The target is an NTF2-related export protein from Dictyosteliales.

Target sequence: MFSNLNTNSTNALTEQQKKIIQNTTDKAETFVKDYYYHLYDTNRKEVVKLYKDISISIWNGTECKGITNIEKLLSEIPTSNHSVECYDCQPVTSDDPENPNILIVTSGKVTYNVQSSHSFHHTFLLIKDPTTQNLCISYDCLRLTS

Starting minibinder sequence: GRISIREFIDNVPAEELARMSRRELDALLDEHGIFALRFHELDRGDERIHRFLTDEGELIIRINKRDAKAEVEIIR

Computed backbone of the complex, before any changes:
Amino acid sequence: MFSNLNTNSTNALTEQQKKIIQNTTDKAETFVKDYYYHLYDTNRKEVVKLYKDISISIWNGTECKGITNIEKLLSEIPTSNHSVECYDCQPVTSDDPENPNILIVTSGKVTYNVQSSHSFHHTFLLIKDPTTQNLCISYDCLRLTS
Amino acid sequence: GRISIREFIDNVPAEELARMSRRELDALLDEHGIFALRFHELDRGDERIHRFLTDEGELIIRINKRDAKAEVEIIR
């Protein structure tokens, strides 16, 4: 239900903060909608580069923390094809108001080994990497729902 | 000043809305002084839905991809 959404929160933002949120949101959309699943499905070995040692990745209940463990998990998941049907995006609080974190939820269909199809739900917390200034994945959690 | 969501909808043809991406819609809203904090998009089958949470309420654009028609709803 969306009746509890508080529209007054946007009135507290400065014009500069609004611009920062808009730019970050556009980058996050490109990162997830255009890049993440395409990379995951076509060049799986490179996906680990989107994570950091502090990152947690959960795939269908299997939790991995850190680059080494996430890389191992990625190598064990079968070849896949993701089709995103639903996408939600919102900024969330960060320690630096000039660099908002972005919460993204996707859902849709994934096929493993060209034959095993499932519905999925996927949550991302994206943060800015202070070294590269690019978005990276602090946390993600994918659940097969069928 | 800035225009209301109602005025925005009245000034943009539905066929134009039906062809715009989320990013294009957000940019157009911004041109008219309307800021959207949260976005929802569903794109499945012949249907595409965009939802924008703004300071005036939620703007919902429902697009039938087969005939390129859009229906618009505002929830306060």

All structures and binding effects described here are computed estimates, which only experiments could confirm.

D30T+R51L ranks far worse than the starting design. Binder D30, on helix 3, originally hydrogen-bonds to target Q22, while binder R51, on strand 2, has no stable partner. The shorter threonine may not reach Q22, but the variant cannot be placed reliably on the target, and either mutation could be responsible.

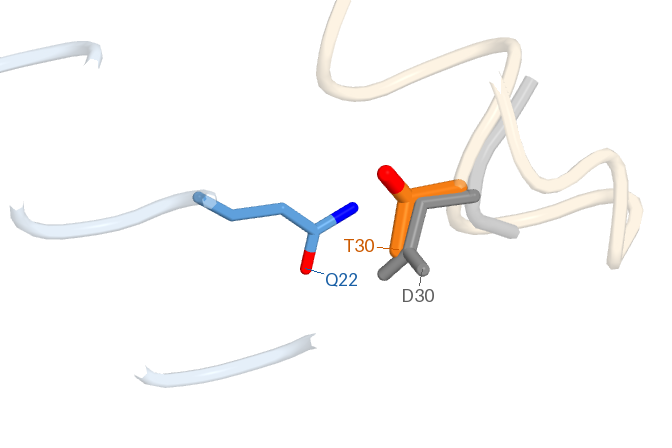
D30T is overlaid on the earlier pose, with the old side chain in gray, the new one in orange and target Q22 in blue. Each close-up shows one of several predicted models, with close polar atoms joined by dashes; only those that persist from model to model count as bonds in the text.

With L37F+D55H, the modelled interface deteriorates sharply, leaving no dependable binding pose. In the starting design, L37 on strand 1 rests against target T10 and P91, and loop residue D55 grazes target T7, T10 and N11. A phenyl ring may be too bulky for the leucine's place, though the histidine could also contribute.

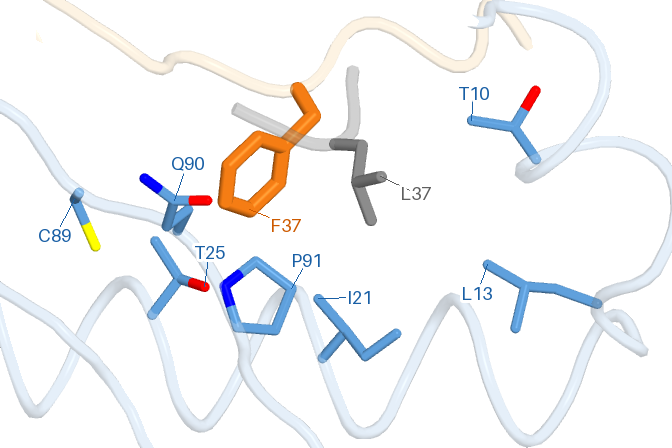
L37F is overlaid on the earlier pose among target residues including T10, I21 and P91.

R22V+G57Y is predicted to be very harmful. Binder R22, on helix 3, forms salt bridges with target D26 and E29, which valine cannot do. Binder G57, on strand 3, only brushes target T7, and tyrosine there adds bulk and restricts the backbone. Either change might explain why the model finds no convincing complex.

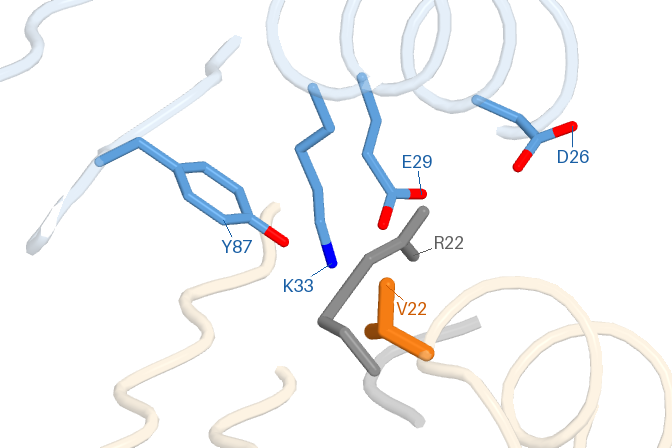
R22V is shown with target D26, E29, K33 and Y87.

R22M+F35Y ranks about level with the starting design and is not kept. Binder M22 gives up the salt bridges and only skims target E29 and K33. In the binder's loop, F35 lies against target T10, L13, K18, I21 and Q22; tyrosine loses L13 and I21 but hydrogen-bonds to the K18 backbone. The pose shifts, loosening binder R23 from target D26, while binder L37 moves onto target I21 and T25 and binder A36 gains a backbone hydrogen bond with target Q22. These gains may offset the losses.

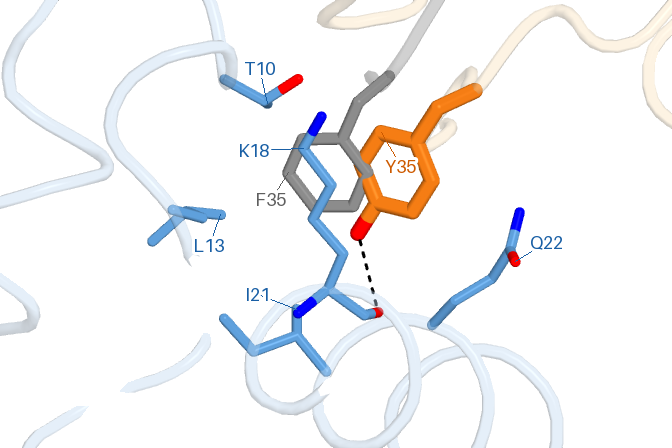
F35Y is shown with target T10, L13, K18, I21 and Q22.

E41G+R51Y makes the modelled interaction much weaker, and the binder's position becomes uncertain. Binder E41, on strand 1, pairs backbone to backbone with target Y87 and forms a salt bridge with target K33, despite the like charge of target E29 nearby. Glycine removes that side chain and may loosen the strand, although a cost from replacing binder R51 cannot be excluded.

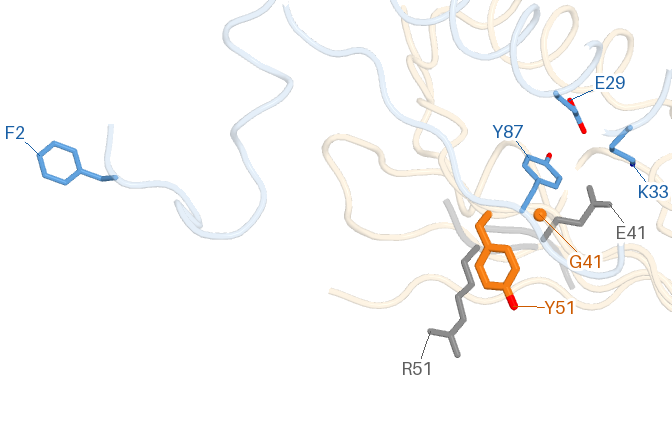
E41G+R51Y is shown with target F2, E29, K33 and Y87.

R23S+H40L ranks far lower, with no trustworthy pose. Binder R23, on helix 3, normally forms salt bridges with target D26 and E29 and hydrogen bonds with target T30 and the D26 backbone. Binder H40, on strand 1, leans on target D88 and hydrogen-bonds to it. Serine lacks arginine's reach and charge, and leucine has no polar group, so both seem poor partners for these acidic patches.

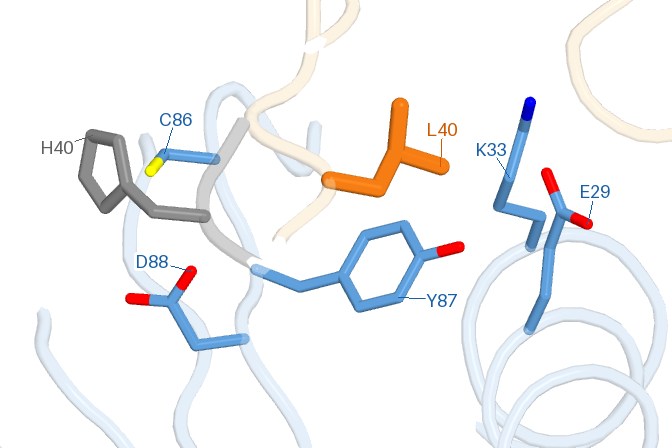
H40L is shown with target E29, K33, C86, Y87 and D88.

Under F35V+L37D, the modelled interface deteriorates severely and no clear arrangement emerges. Valine shrinks the binder side chain that covers target L13, K18 and I21, while aspartate puts a charge where binder L37 meets target T10 and P91. Burying a carboxylate is usually costly, but this variant does not separate the two effects.

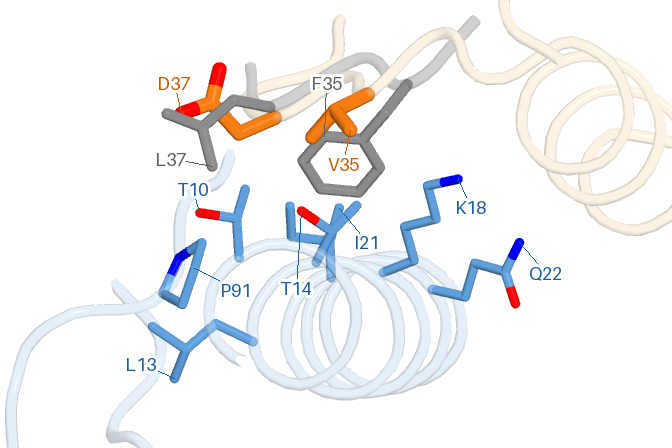
F35V+L37D is shown with target residues including T10, K18, I21 and P91.

R23S+F39P is predicted to be strongly harmful. Binder F39, on strand 1, touches target T25 and shares a backbone hydrogen bond with target C89. Proline has no amide hydrogen and fits strands poorly, so it probably disrupts this pairing, on top of the loss of binder R23's charge. The resulting pose is too uncertain to confirm this.

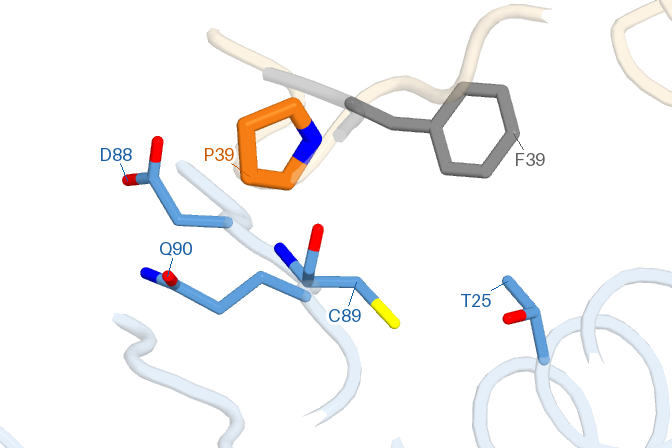
F39P is overlaid on the earlier pose beside target T25, D88, C89 and Q90.

D43E+E58F ranks much worse and yields no reliable complex. Binder D43, on strand 1, meets target E85 through a backbone hydrogen bond that glutamate could in principle keep. Binder E58, on strand 3, has no lasting contact with the target. The contacts do not explain so large a drop.

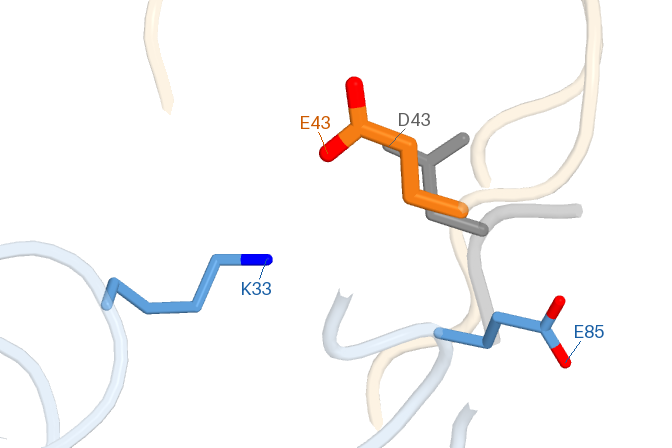
D43E is shown with target K33 and E85.

With R38M+D43K, the modelled interaction gets far weaker. Both positions are on binder strand 1, where R38 lies against target Q90 and D43 pairs with the backbone of target E85. Removing one charge and reversing another may unsettle this strand, but without a credible pose the cause stays open.

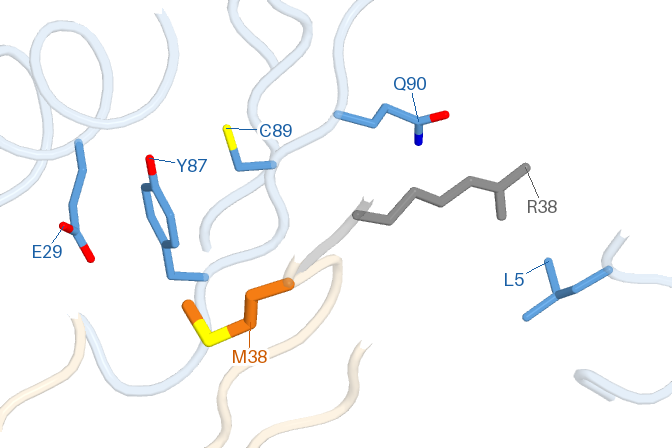
R38M is overlaid on the earlier pose near target residues including Y87, C89 and Q90.

D55T+E58W ranks lower. Binder T55 keeps only a glancing contact with target T10, and W58, like the glutamate before it, finds no steady partner. Elsewhere, binder L37 leaves target P91 and binder F39 leaves target T25. These indirect losses may outweigh the new packing of binder E41 against target Y87.

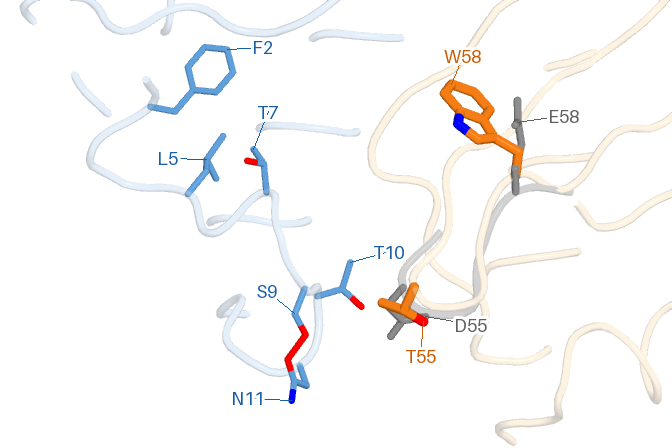
D55T+E58W is shown with target residues including T7, T10 and N11.

D43G+E56A causes the modelled interface to deteriorate greatly, with no well-defined pose. Binder E56, in a loop, only grazes target T7, so it has little direct contact to lose. Glycine at binder position 43 may make the strand too flexible to pair with target E85, though its effect is not isolated.

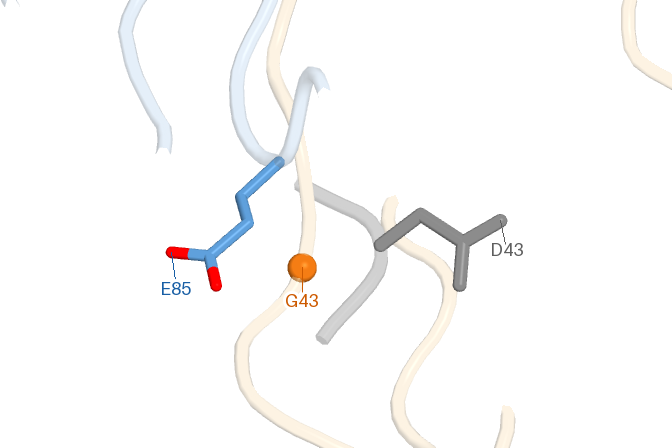
D43G is overlaid on the earlier pose next to target E85.

R2K+D55E is predicted to be harmless but brings no gain, so the starting design remains the best design so far. Both loop mutations conserve charge. Binder position 2 has no stable target contact either way, and position 55 trades faint contacts with target T7, T10 and N11 for one with K18. Binder L37 loses target T10 at no evident cost.

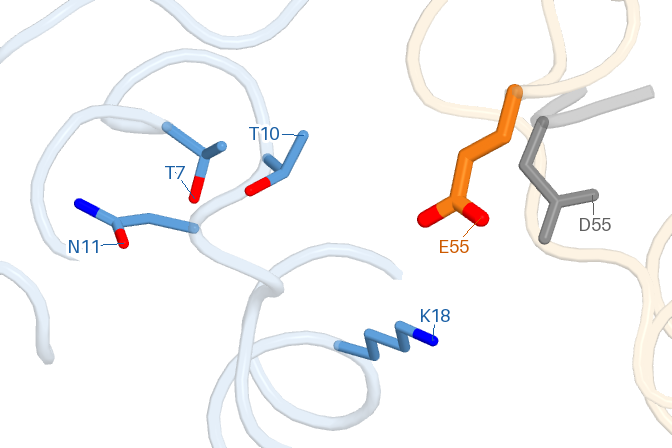
D55E is shown with target T7, T10, N11 and K18.

F35T+L53I makes the modelled interaction weaker. Of the broad target patch covered by binder F35, threonine retains only K18. On binder strand 2, isoleucine loses the contact that L53 makes with target T7. Binder L37 gains packing against target I21 and binder D55 a hydrogen bond to target T10, but these apparently do not make up for the lost coverage.

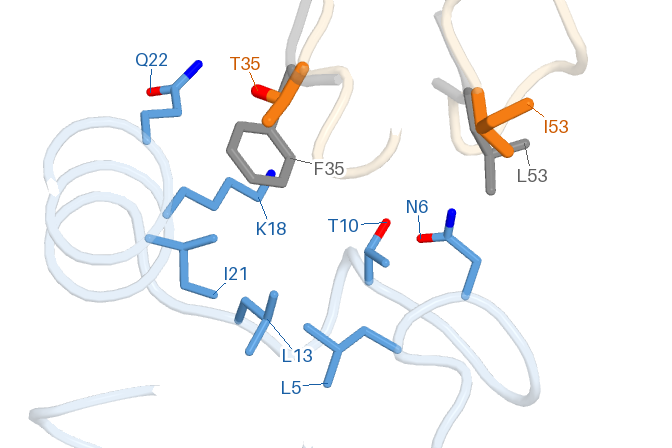
F35T+L53I is shown with target residues including T10, L13, K18, I21 and Q22.

With D26S+D30L, the modelled interface improves, and this becomes the best design so far. On helix 3, binder D26 sits close to the target's own D26; serine removes that repulsion and gains a backbone hydrogen bond with target Q22. Binder L30 exchanges the aspartate's hydrogen bond to Q22 for packing along target K18, K19 and Q22, whose carbon stems can support a leucine. Together these appear to outweigh the loss of binder R23's salt bridge to target D26 and of binder F35's contacts with target L13 and Q22.

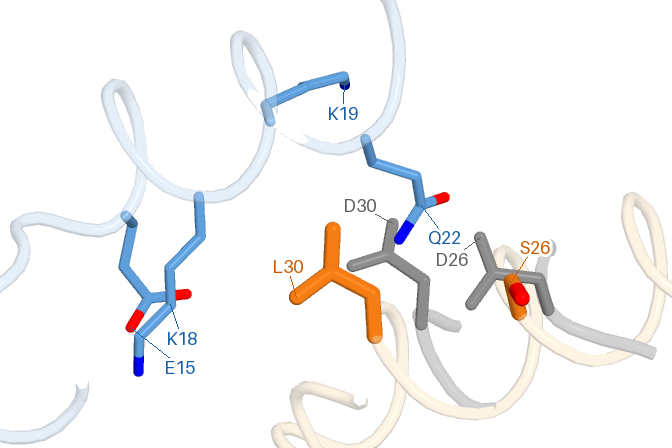
D26S+D30L is shown with target E15, K18, K19 and Q22.

F39I+D43Y ranks worse than the best design so far and is dropped. Before the change, binder F39 lies against target T25, Y87 and C89; isoleucine keeps only the backbone hydrogen bond to C89. Binder Y43 still pairs with target E85 and adds packing and a hydrogen bond at target K33, and binder R23 regains its salt bridge to target D26. However, binder S26 loses its bond to target Q22 and binder R44 parts from target E85. The missing ring at position 39 is a plausible cause, though not an isolated one.

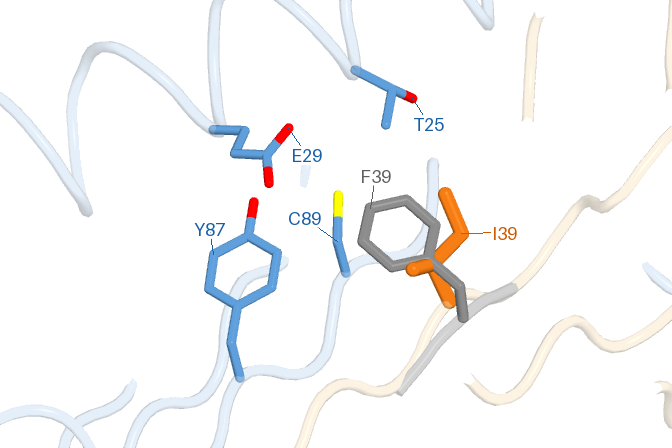
F39I is shown with target T25, E29, Y87 and C89.

F39Y+D43N is predicted to be helpful, and both mutations are carried forward. Binder Y39 keeps a ring against target Y87 and the backbone bond to target C89, though it lacks phenylalanine's packing with T25 and C89 in this variant. Binder N43 preserves the backbone pairing with target E85 while removing a negative charge beside that glutamate. Binder R23 also recovers its salt bridge to target D26. Better charge matching with the ring retained may explain the gain, but neither mutation can be credited alone.

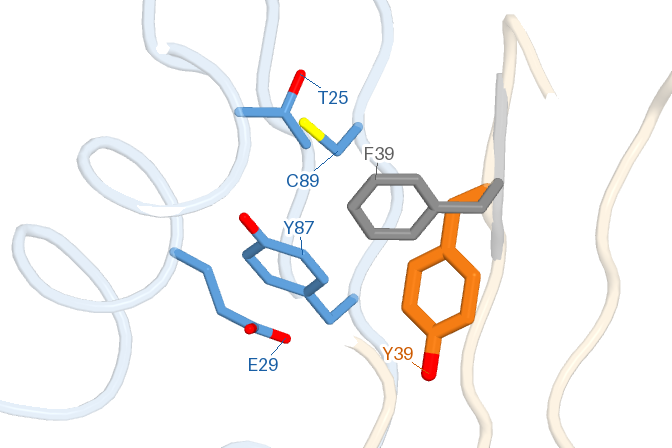
F39Y is shown with target T25, E29, Y87 and C89.

With F35V+I49T, the modelled interaction gets stronger, and the variant takes over as the best design so far. Binder V35 gives up target T10 and L13 but holds K18 and I21, while position 49, on strand 2, has no stable target partner before or after. Binder G33 gains a backbone hydrogen bond to target K18, R22 packing with target T25, and R23 a salt bridge with target E29, although binder L30 leaves target K19 and L37 leaves target P91. The smaller valine may let the loop and helix settle better. Its presence here also hints that aspartate is the problem in F35V+L37D, though the surrounding sequence differs.

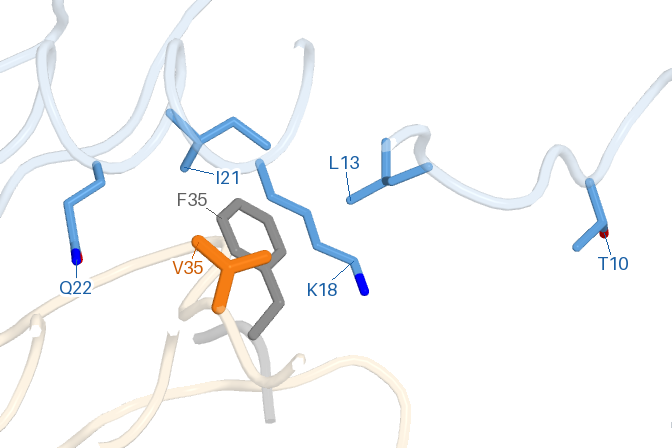
F35V is shown with target T10, L13, K18, I21 and Q22.

I5L+L53Q ranks about the same and is not adopted. Neither binder position 5, on helix 1, nor position 53, on strand 2, makes a lasting contact with the target before or after mutation, which fits the lack of change.

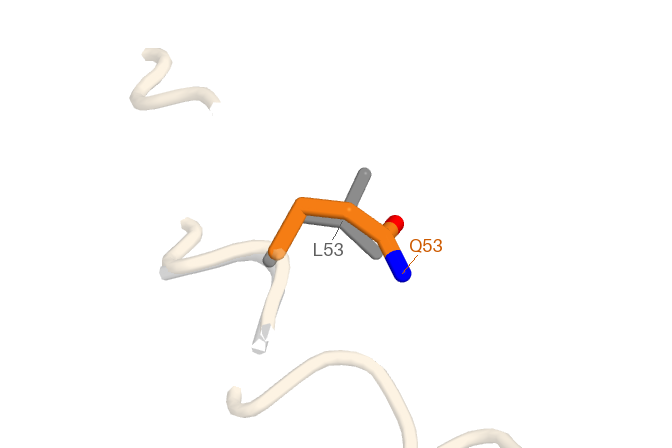
L53Q is shown with no target residue near enough to be drawn.

The best design overall carries D26S+D30L+F35V+F39Y+D43N+I49T. It ranks far higher than the starting design, and its interface is predicted with confidence.

Final minibinder sequence: GRISIREFIDNVPAEELARMSRRELSALLLEHGIVALRYHELNRGDERTHRFLTDEGELIIRINKRDAKAEVEIIR

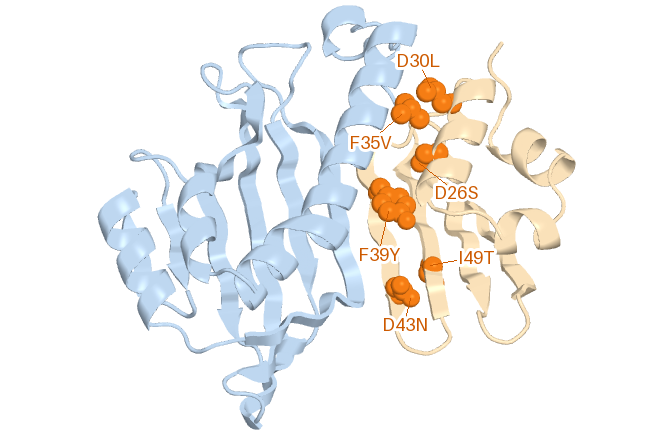
The whole final complex is shown with the target in pale blue, the binder in pale orange and the side chains that differ from the start as orange spheres.

Against this target, the predictions favor a binder whose strand 1 pairs with the target's strand, with backbone hydrogen bonds from binder positions 39, 41 and 43 to target C89, Y87 and E85. Position 39 appears to need an aromatic ring, and in the final design its tyrosine lies against target T25, Y87 and C89. Small, neutral asparagine suits position 43, while binder H40 and E41 supply polar partners for target D88 and K33.

On helix 3, the predictions favor arginines facing target D26 and E29, particularly at binder position 23, since methionine at 22 is tolerated alongside F35Y. They also favor a small uncharged residue at binder position 26, leucine at 30 against target K18 and Q22, and a compact hydrophobic residue at loop position 35 against target K18 and I21.

The lower-ranking variants argue against proline or glycine in the pairing strand, a charge or bulky ring at binder position 37, loss of R23, and added aromatic residues at peripheral positions 51, 57 and 58. Every variant changes two positions, so each of these preferences remains an inference.